# Tuning a nanobody against gamma-glutamyl-gamma-aminobutyrate hydrolase

A proline in a surface loop of gamma-glutamyl-gamma-aminobutyrate hydrolase marks the site for this design, a patch made mostly of loops and strands. The binder is a 124-residue nanobody that meets it with both its framework and its three variable loops, CDR1 to CDR3. All structures and binding changes here are computed rather than measured.

Target sequence: MTAKQPLIGVPACVRSMDQMPFHVVGDKYVRAVSLGAKGIPVVFPALGDLIPLAEMIDRLDGIMLTGSPSNVHPTRYGQTPTPEAEPHDEWRDETTLPLIELALEHGVPLFAICRGYQELNVALGGTLYPRVHELEGRLDHRAPKVENMDIKYGPRHSVDLTPGGELEKILGVRRIEINSLHWQAIDQVADRLAIEAIAPDGTYEAVSVKGASTFALGVQWHPEYKVRENPASLKMFEAFGDAARQRAEARAQGRLALAV

Starting nanobody: QVQLVESGGGMVQPGGSLRLSCAASGFSIGDYNSSWVRRAPGKGPEWVSTISKDGGKASYADSVKGRFTISRDNAKNTLYLQMNSLKPEDTALYYCTAFTSAKKTESGIQDVYWGQGTQVTVSS

Modelled complex:
């Protein structure tokens, strides 16, 4: 019997285009779900509590949280808003932050990328630095100022993977080179998260959820960019896809415990 | 051969002191900022301290502030971590790093060097 492809939800960002709000997801993310995870990407709108999120996750086999030019609103991690933390996407915050807790509670595979990585930390009680490059002694984690996207998303610096961690198990190596296109970084790590990667300047670059029943990983870099051209990226998306397939199989066999 | 090699680890009783060294070879450590990172058994990595390339500025994690001192001797191509008032919680593999300072660049790749680590064990 051929297993059906898993349905992987990708929450949208809200952006203004010609003074009208649009719910959008970057092309690279939906391609990475299709080509890397081998799943069916389903983009859904960032409508916060207008969507019954528990019913939504019952229909999904996995969730991927994307990067974005917007930042989590500082009040979500107990800080005063500043111009340095702009721009915001409050509809996205209202959607993804509660979605994370529901997904983890109900064993939905979760892959959180860049802004999504930061959302994972904030949802579980952690905090963020708004401008990591202004901290004394740090690498420049921002994208190079070039027009060529292959250079912009190209290797920037290495990270050390936690020995015996989830990411080392997936990748089979202790060190990888990553791209870096971020202004913010994790400050205080949520208690429920384990560090999976650290940059040489002390910046935390990946986390996993302690005691998760399934794939639950966040990374600060962009593994979605041309996923099939980077072996480490492909392995991460394949592991995510495998977890999503296991949930799809459990659903098909009537063994899935639903949220509602 | 380009490398960072740590030394000075070992076993020490609580309240004791150790001085770690990190010797650079094949490049000039004075061109780079440097950090110490540690990894305790069963735990993920923890940033400990960072020092600027000229030695003028240093920063510390809250868990070690006031007890540890990072320093460098660029003429000897060596980074140091003086650890005082050691606690069992300081038991870890300690490794050093060297990396370029934050600047906007047109190229993508930033120089990074990693040490192998030296073990520190604090126990009675």
């Amino acid at each position: 019997m051929t297993a059906k492809q898993p349905l992987i939800g990708v929450p949208a960002c809200v952006r203004s285009m010609d003074q009208m709000p649009f719910h959008v997801v970057g092309d690279k993310y939906v391609r990475a779900v299709s080509l890397g995870a081998k799943g069916i990407p389903v983009v859904f709108p960032a409508l916060g509590d207008l969507i019954p999120l528990a019913e939504m996750i019952d229909r999904l086999d996995g969730i991927m949280l994307t990067g974005s030019p917007s930042n989590v609103h500082p009040t979500r991690y107990g800080q005063t808003p500043t111009p340095e933390a702009e721009p915001h996407d409050e509809w996205r915050d209202e959607t993804t932050l509660p979605l994370i807790e529901l997904a983890l509670e109900h064993g939905v595979p979760l892959f959180a990328i860049c802004r999504g990585y930061q959302e994972l930390n904030v949802a579980l009680g952690g905090t963020l630095y708004p401008r990591v490059h202004e901290l004394e002694g740090r690498l420049d984690h921002r994208a190079p100022k070039v027009e060529n996207m292959d250079i912009k998303y190209g290797p920037r610096h290495s990270v050390d993977l936690t020995p015996g961690g989830e990411l080392e198990k997936i990748l089979g190596v202790r060190r990888i080179e990553i791209n870096s296109l971020h202004w913010q970084a994790i400050d205080q790590v949520a208690d429920r998260l384990a560090i999976e990667a650290i940059a040489p300047d002390g910046t935390y670059e990946a986390v996993s959820v302690k005691g998760a029943s399934t794939f639950a990983l966040g990374v600060q870099w962009h593994p979605e960019y041309k996923v099939r051209e980077n072996p480490a990226s492909l392995k991460m998306f394949e592991a995510f896809g495998d977890a999503a397939r296991q949930r799809a199989e459990a659903r098909a066999q009537g063994r899935l415990a639903l949220a509602v | 051969q380009v490398q960072l090699v740590e030394s000075g680890g070992g076993m020490v009783q609580p309240g004791g002191s150790l001085r770690l060294s990190c010797a650079a070879s094949g490049f000039s450590i004075g061109d780079y900022n440097s950090s110490w990172v540690r990894r305790a058994p069963g735990k993920g990595p923890e940033w400990v301290s960072t020092i600027s390339k000229d030695g003028g500025k240093a920063s510390y994690a809250d868990s070690v502030k006031g007890r540890f001192t990072i320093s460098r001797d660029n003429a000897k191509n060596t980074l140091y971590l003086q650890m005082n008032s050691l606690k069992p919680e300081d038991t870890a593999l300690y490794y050093c790093t060297a990396f370029t300072s934050a600047k906007k660049t047109e190229s993508g790749i930033q120089d990074v060097y990693w040490g192998q680590g030296t073990q520190v064990t604090v126990s009675s």

Numbering runs sequentially along each chain, not by an antibody scheme, and the target's proline is P200. Each mutant is compared with the parent sequence, meaning the best design so far. Mutations are always in the nanobody.

1. Problem: T97 in CDR3 rests against the target's P200 and hydrogen bonds to its backbone. Does T to M at position 97 give a tighter or a looser binder? Solution: Far looser, by prediction. The mutant has no reliable placement on the target. Methionine is longer and lacks the hydroxyl, so it probably loses the bond and crowds the proline.

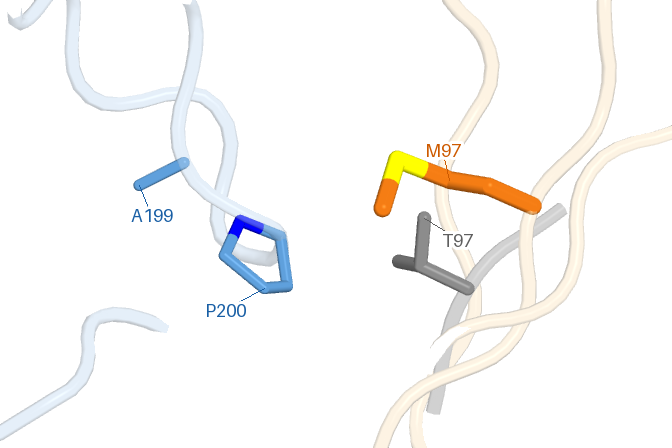
T to M at position 97, with the old side chain in gray, the new one in orange and the target's A199 and P200 in blue. The close-ups each come from a single predicted structure, whose polar contacts are dashed; the text follows the consensus of the predictions, so the two can differ.

2. Problem: N33 in CDR1 lies against the target's G137. Is N to E at position 33 a downgrade from the parent sequence? Solution: Yes, a predicted downgrade. E33 still touches G137, so the contacts alone do not explain it. The added negative charge may be unwelcome near the target's acidic E136.

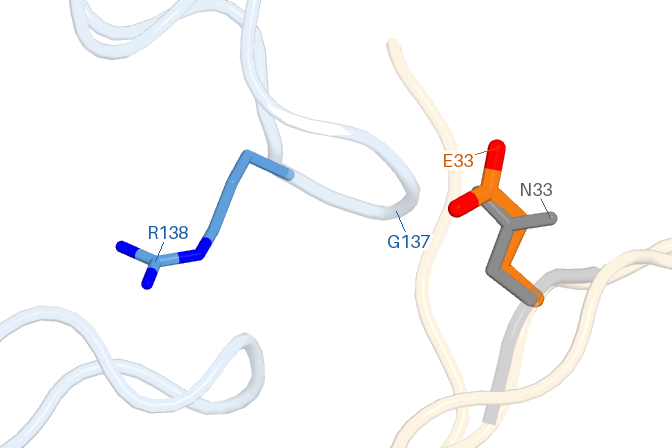
N to E at position 33, with the target's G137 and R138.

3. Problem: The parent sequence still has T97 bonded to the backbone of the target's P200. Would T to W at position 97 make binding worse or better? Solution: Much worse, the model predicts. As with methionine, no trustworthy complex emerges. Both replacements add bulk and remove the hydroxyl, so size, hydrogen bonding or both may matter here.

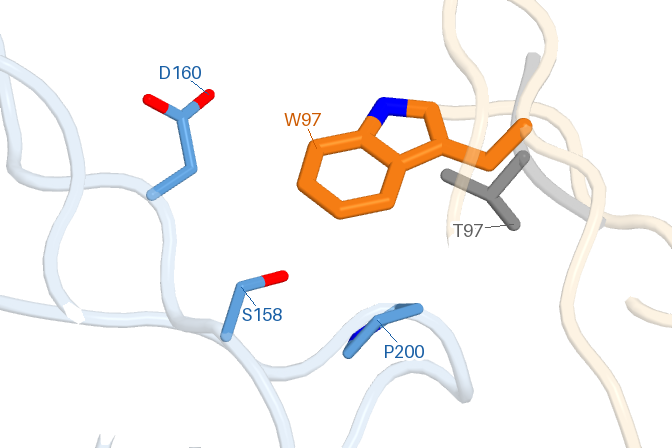
T to W at position 97, with the target's S158, D160 and P200.

4. Problem: S35 in CDR1 only grazes the target's P200 and D201. Is S to D at position 35 worth synthesizing for tighter binding? Solution: No, it is expected to bind worse. The nanobody docks differently, with D35 hydrogen bonding to the target's N148 and touching I151. Repulsion from D201 plausibly disfavors the original arrangement.

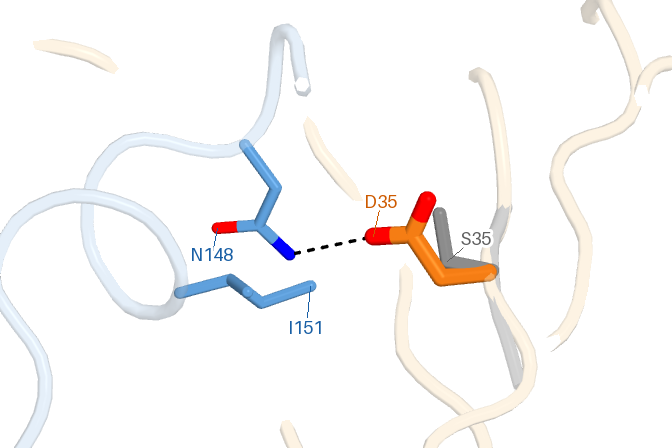
S to D at position 35, with the old binder overlaid on the new pose beside the target's N148 and I151.

5. Problem: V112 in CDR3 leans on the target's P200. Would you keep V to Y at position 112 or drop it? Solution: Either way, predicted binding hardly shifts. Tyrosine keeps P200, reaches the target's H157 and S158, and hydrogen bonds to E177, while the nanobody's W114 picks up the target's I198. The extra contacts bring no evident benefit, and V112 stays.

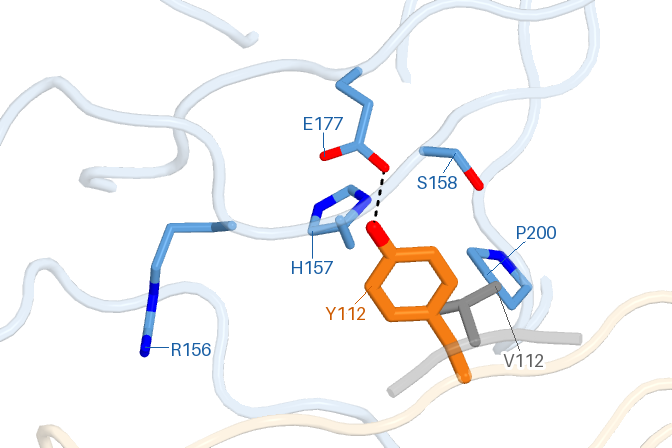
V to Y at position 112, with the target's R156, H157, S158, E177 and P200.

6. Problem: S107 in CDR3 brushes the target's P144 and R156. Does S to Q at position 107 tighten or loosen binding? Solution: Neither, as computed affinity roughly matches the parent sequence. Glutamine also approaches the target's V146 and I151, but every contact remains faint, probably too faint to matter. S107 stays.

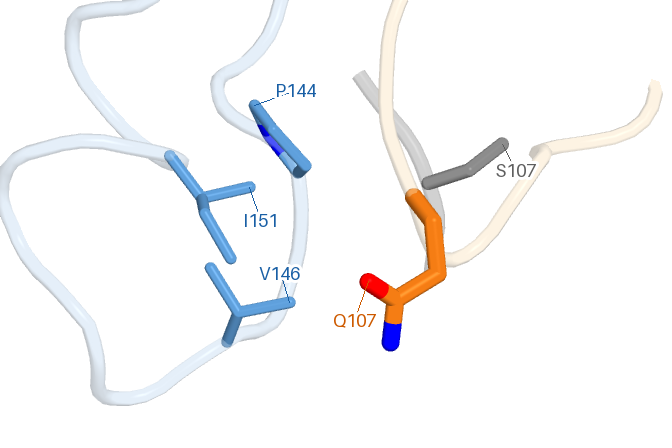
S to Q at position 107, with the target's P144, V146 and I151.

7. Problem: G108 in CDR3 hydrogen bonds through its backbone to the target's R156. Should G to L at position 108 count as a downgrade? Solution: No, the model sees a lateral move. Leucine keeps that bond and meets the target's I151. Elsewhere, the nanobody's S35 gains a hydrogen bond to the target's P200 backbone, while its K57 loses a salt bridge to the target's E136. These changes may cancel, and G108 stays.

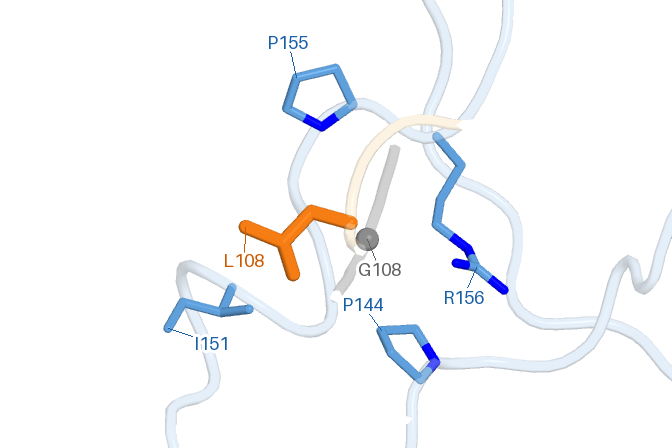
G to L at position 108, with the target's P144, I151, P155 and R156.

8. Problem: T105 in CDR3 makes only glancing contact with the target's P144 and K145. Would T to S at position 105 make the binder worse or better? Solution: Better, by prediction, and S105 joins the parent sequence. Serine has no consistent partner on the target, so contacts do not explain the gain. Losing a methyl group might let the loop settle more comfortably.

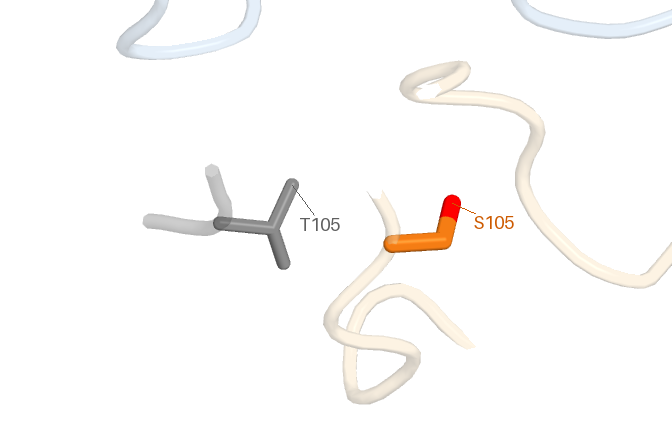
T to S at position 105, with the old binder overlaid on the new pose and no target residue close enough to draw.

9. Problem: T50 in CDR2 sits against the target's G137. Is T to D at position 50 worth making if the goal is tighter binding? Solution: No, it is predicted to bind far worse. The model finds no dependable way to dock it. A likely cause is the new carboxylate near the target's E136 and D201, both already negative.

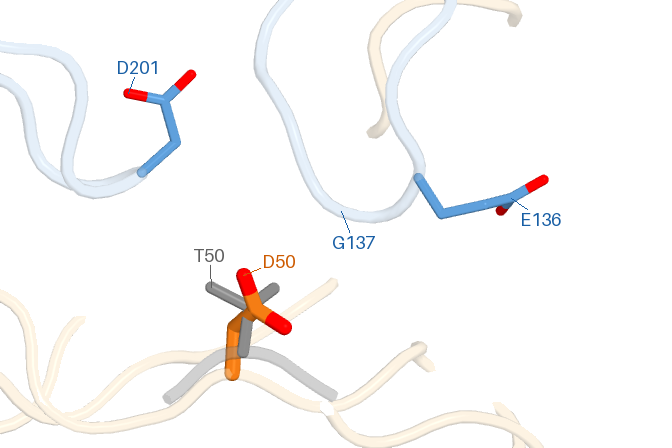
T to D at position 50, with the target's E136, G137 and D201.

10. Problem: S101 in CDR3 hydrogen bonds to the backbone of the target's D140. Would you keep or drop S to N at position 101? Solution: Keep it, since modelled binding improves, and N101 enters the parent sequence. Asparagine preserves the bond and also nestles against the target's L139 and D140. Its slightly larger polar side chain seems to fill space that serine leaves empty.

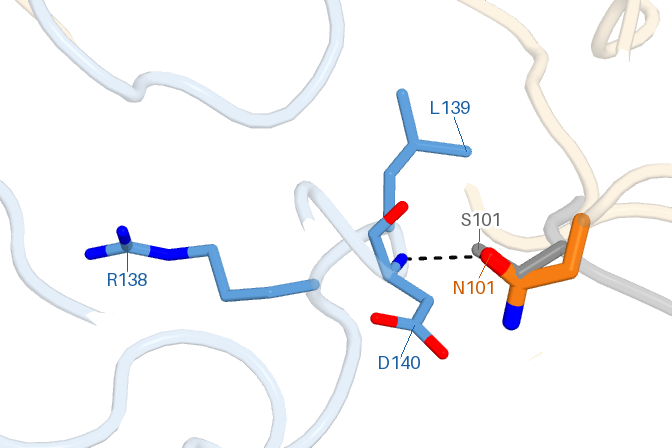
S to N at position 101, with the target's R138, L139 and D140.

11. Problem: S59 in CDR2 just skims the target's E136. Is the mutant with S to G at position 59 a tighter or a looser binder? Solution: Looser, in the model. Glycine has no lasting target contact, and the nanobody's N101 loses its packing against the target's D140. Added backbone flexibility may unsettle the binder's fit, though the link is indirect.

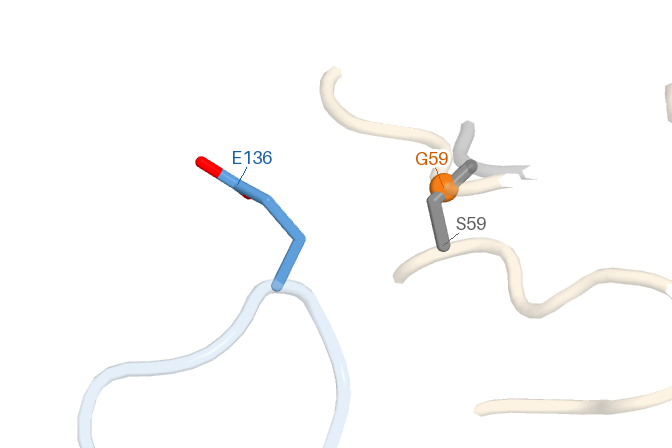
S to G at position 59, with the target's E136.

12. Problem: F99 in CDR3 fits among the target's G137, L139, P200 and D201. Is F to Y at position 99 a downgrade? Solution: No, a predicted upgrade, and Y99 is carried forward. The ring still meets L139, P200 and D201, and tyrosine adds a hydrogen bond to the G137 backbone. The nanobody's N33 and S52 also settle against the target's G137 and E136, respectively. The new hydroxyl probably secures this loop without sacrificing aromatic packing.

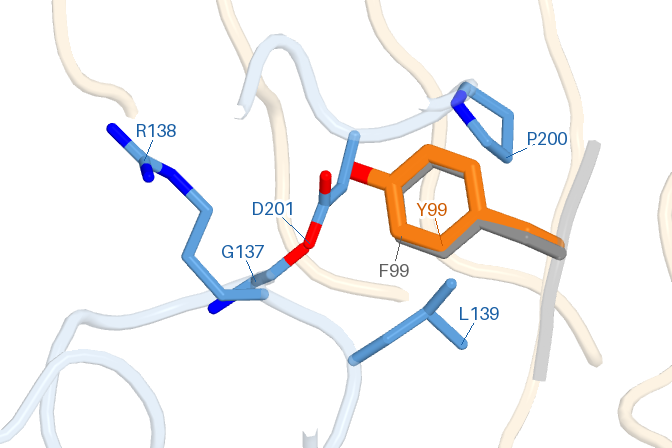
F to Y at position 99, with the target's G137, R138, L139, P200 and D201.

13. Problem: S52 in CDR2 now touches the target's E136. Would S to Y at position 52 make binding worse or better? Solution: Worse, by prediction. Tyrosine contacts both E136 and G137, and the nanobody's K57 regains its salt bridge to E136. These gains do not account for the result, though a large ring may be awkward to accommodate beside this loop.

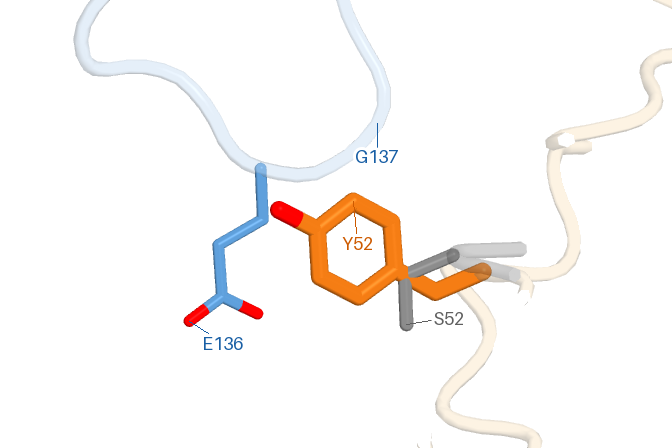
S to Y at position 52, with the target's E136 and G137.

14. Problem: In the current parent sequence, S59 has no persistent contact with the target. Is S to D at position 59 worth synthesizing? Solution: Probably not, as computed binding looks unchanged. Aspartate finds no partner either, and S59 stays. Taken with the glycine mutant, this suggests that having a side chain here matters more than its charge.

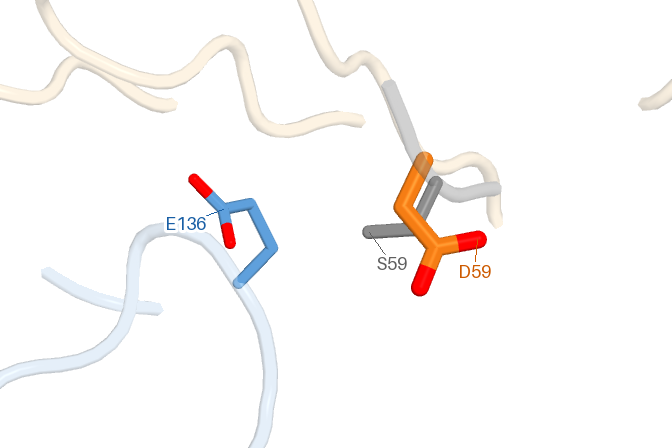
S to D at position 59, with the target's E136.

15. Problem: G108 still holds the target's R156 through a backbone hydrogen bond. Would you keep G to W at position 108 or drop it? Solution: Either way, expected binding is about the same, so glycine remains. Tryptophan retains the bond and spreads over the target's P144, V146 and I151. As with leucine, the backbone seems to do the useful work whatever the side chain.

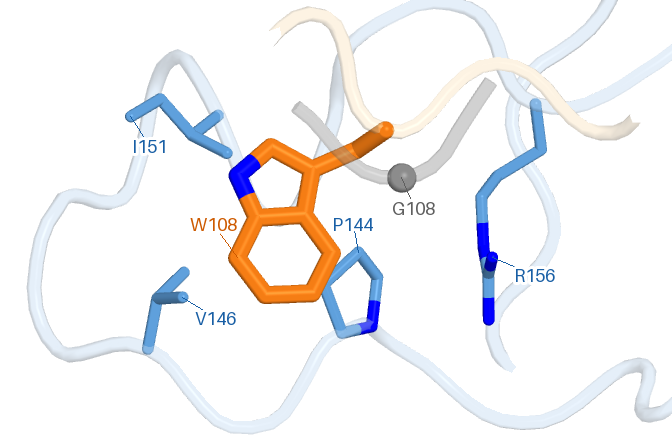
G to W at position 108, with the target's P144, V146, I151 and R156.

16. Problem: S52 still rests on the target's E136. Does S to G at position 52 give tighter or looser binding? Solution: Neither, with predicted affinity close to that of the parent sequence, which keeps S52. Glycine gives up the contact, while the backbone of the nanobody's K57 gains a hydrogen bond to E136. This position appears to tolerate shrinking better than growing.

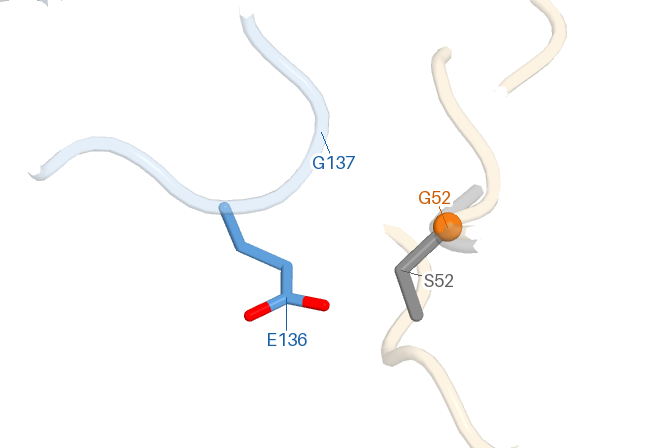
S to G at position 52, with the target's E136 and G137.

The best design carries T to S at position 105, S to N at position 101 and F to Y at position 99, all in CDR3. It is predicted to bind far better than the starting nanobody, and its interface is modelled with confidence.

Final nanobody: QVQLVESGGGMVQPGGSLRLSCAASGFSIGDYNSSWVRRAPGKGPEWVSTISKDGGKASYADSVKGRFTISRDNAKNTLYLQMNSLKPEDTALYYCTAYTNAKKSESGIQDVYWGQGTQVTVSS

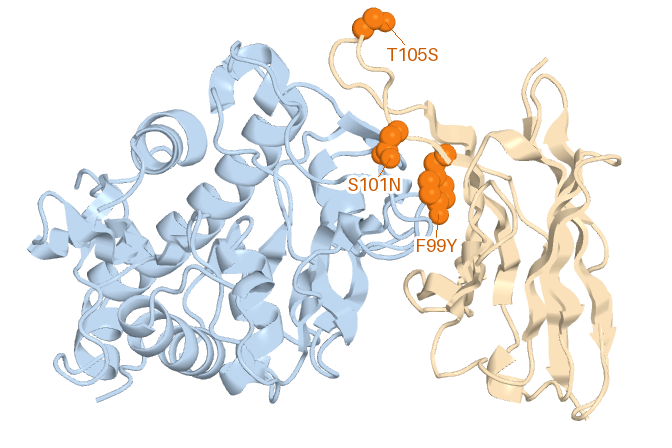
The final complex, with the target in pale blue, the binder in pale orange and the side chains that differ from the start as orange spheres.

So what does this target want? The predictions favor a binder that closely surrounds its P200 and hydrogen bonds to exposed loop backbone. That means a small threonine at binder position 97 for P200, a tyrosine at 99 to bridge that loop and G137, and an asparagine at 101 for L139 and D140. Serine is preferred to threonine at 105, for reasons the contacts leave open.

Several unmutated positions complete the modelled interface, though their preferences are untested. The binder's Q110 hydrogen bonds to the target's D140 and R156, its W114 spans the target's S158 to D160 and P200, and its Y95 bonds to the target's D160. Framework residues V37, P45 and W47 supply nonpolar surface for the target's I195, I198 and G202.

The predictions disfavor bulk at binder positions 97 and 52, glycine at 59, and acidic side chains at 33, 35 and 50, near the target's E136 and D201. Larger side chains at 107, 108 and 112 are tolerated but bring no predicted gain. Against this site, the model favors modest changes that preserve existing hydrogen bonds and refine the fit around them.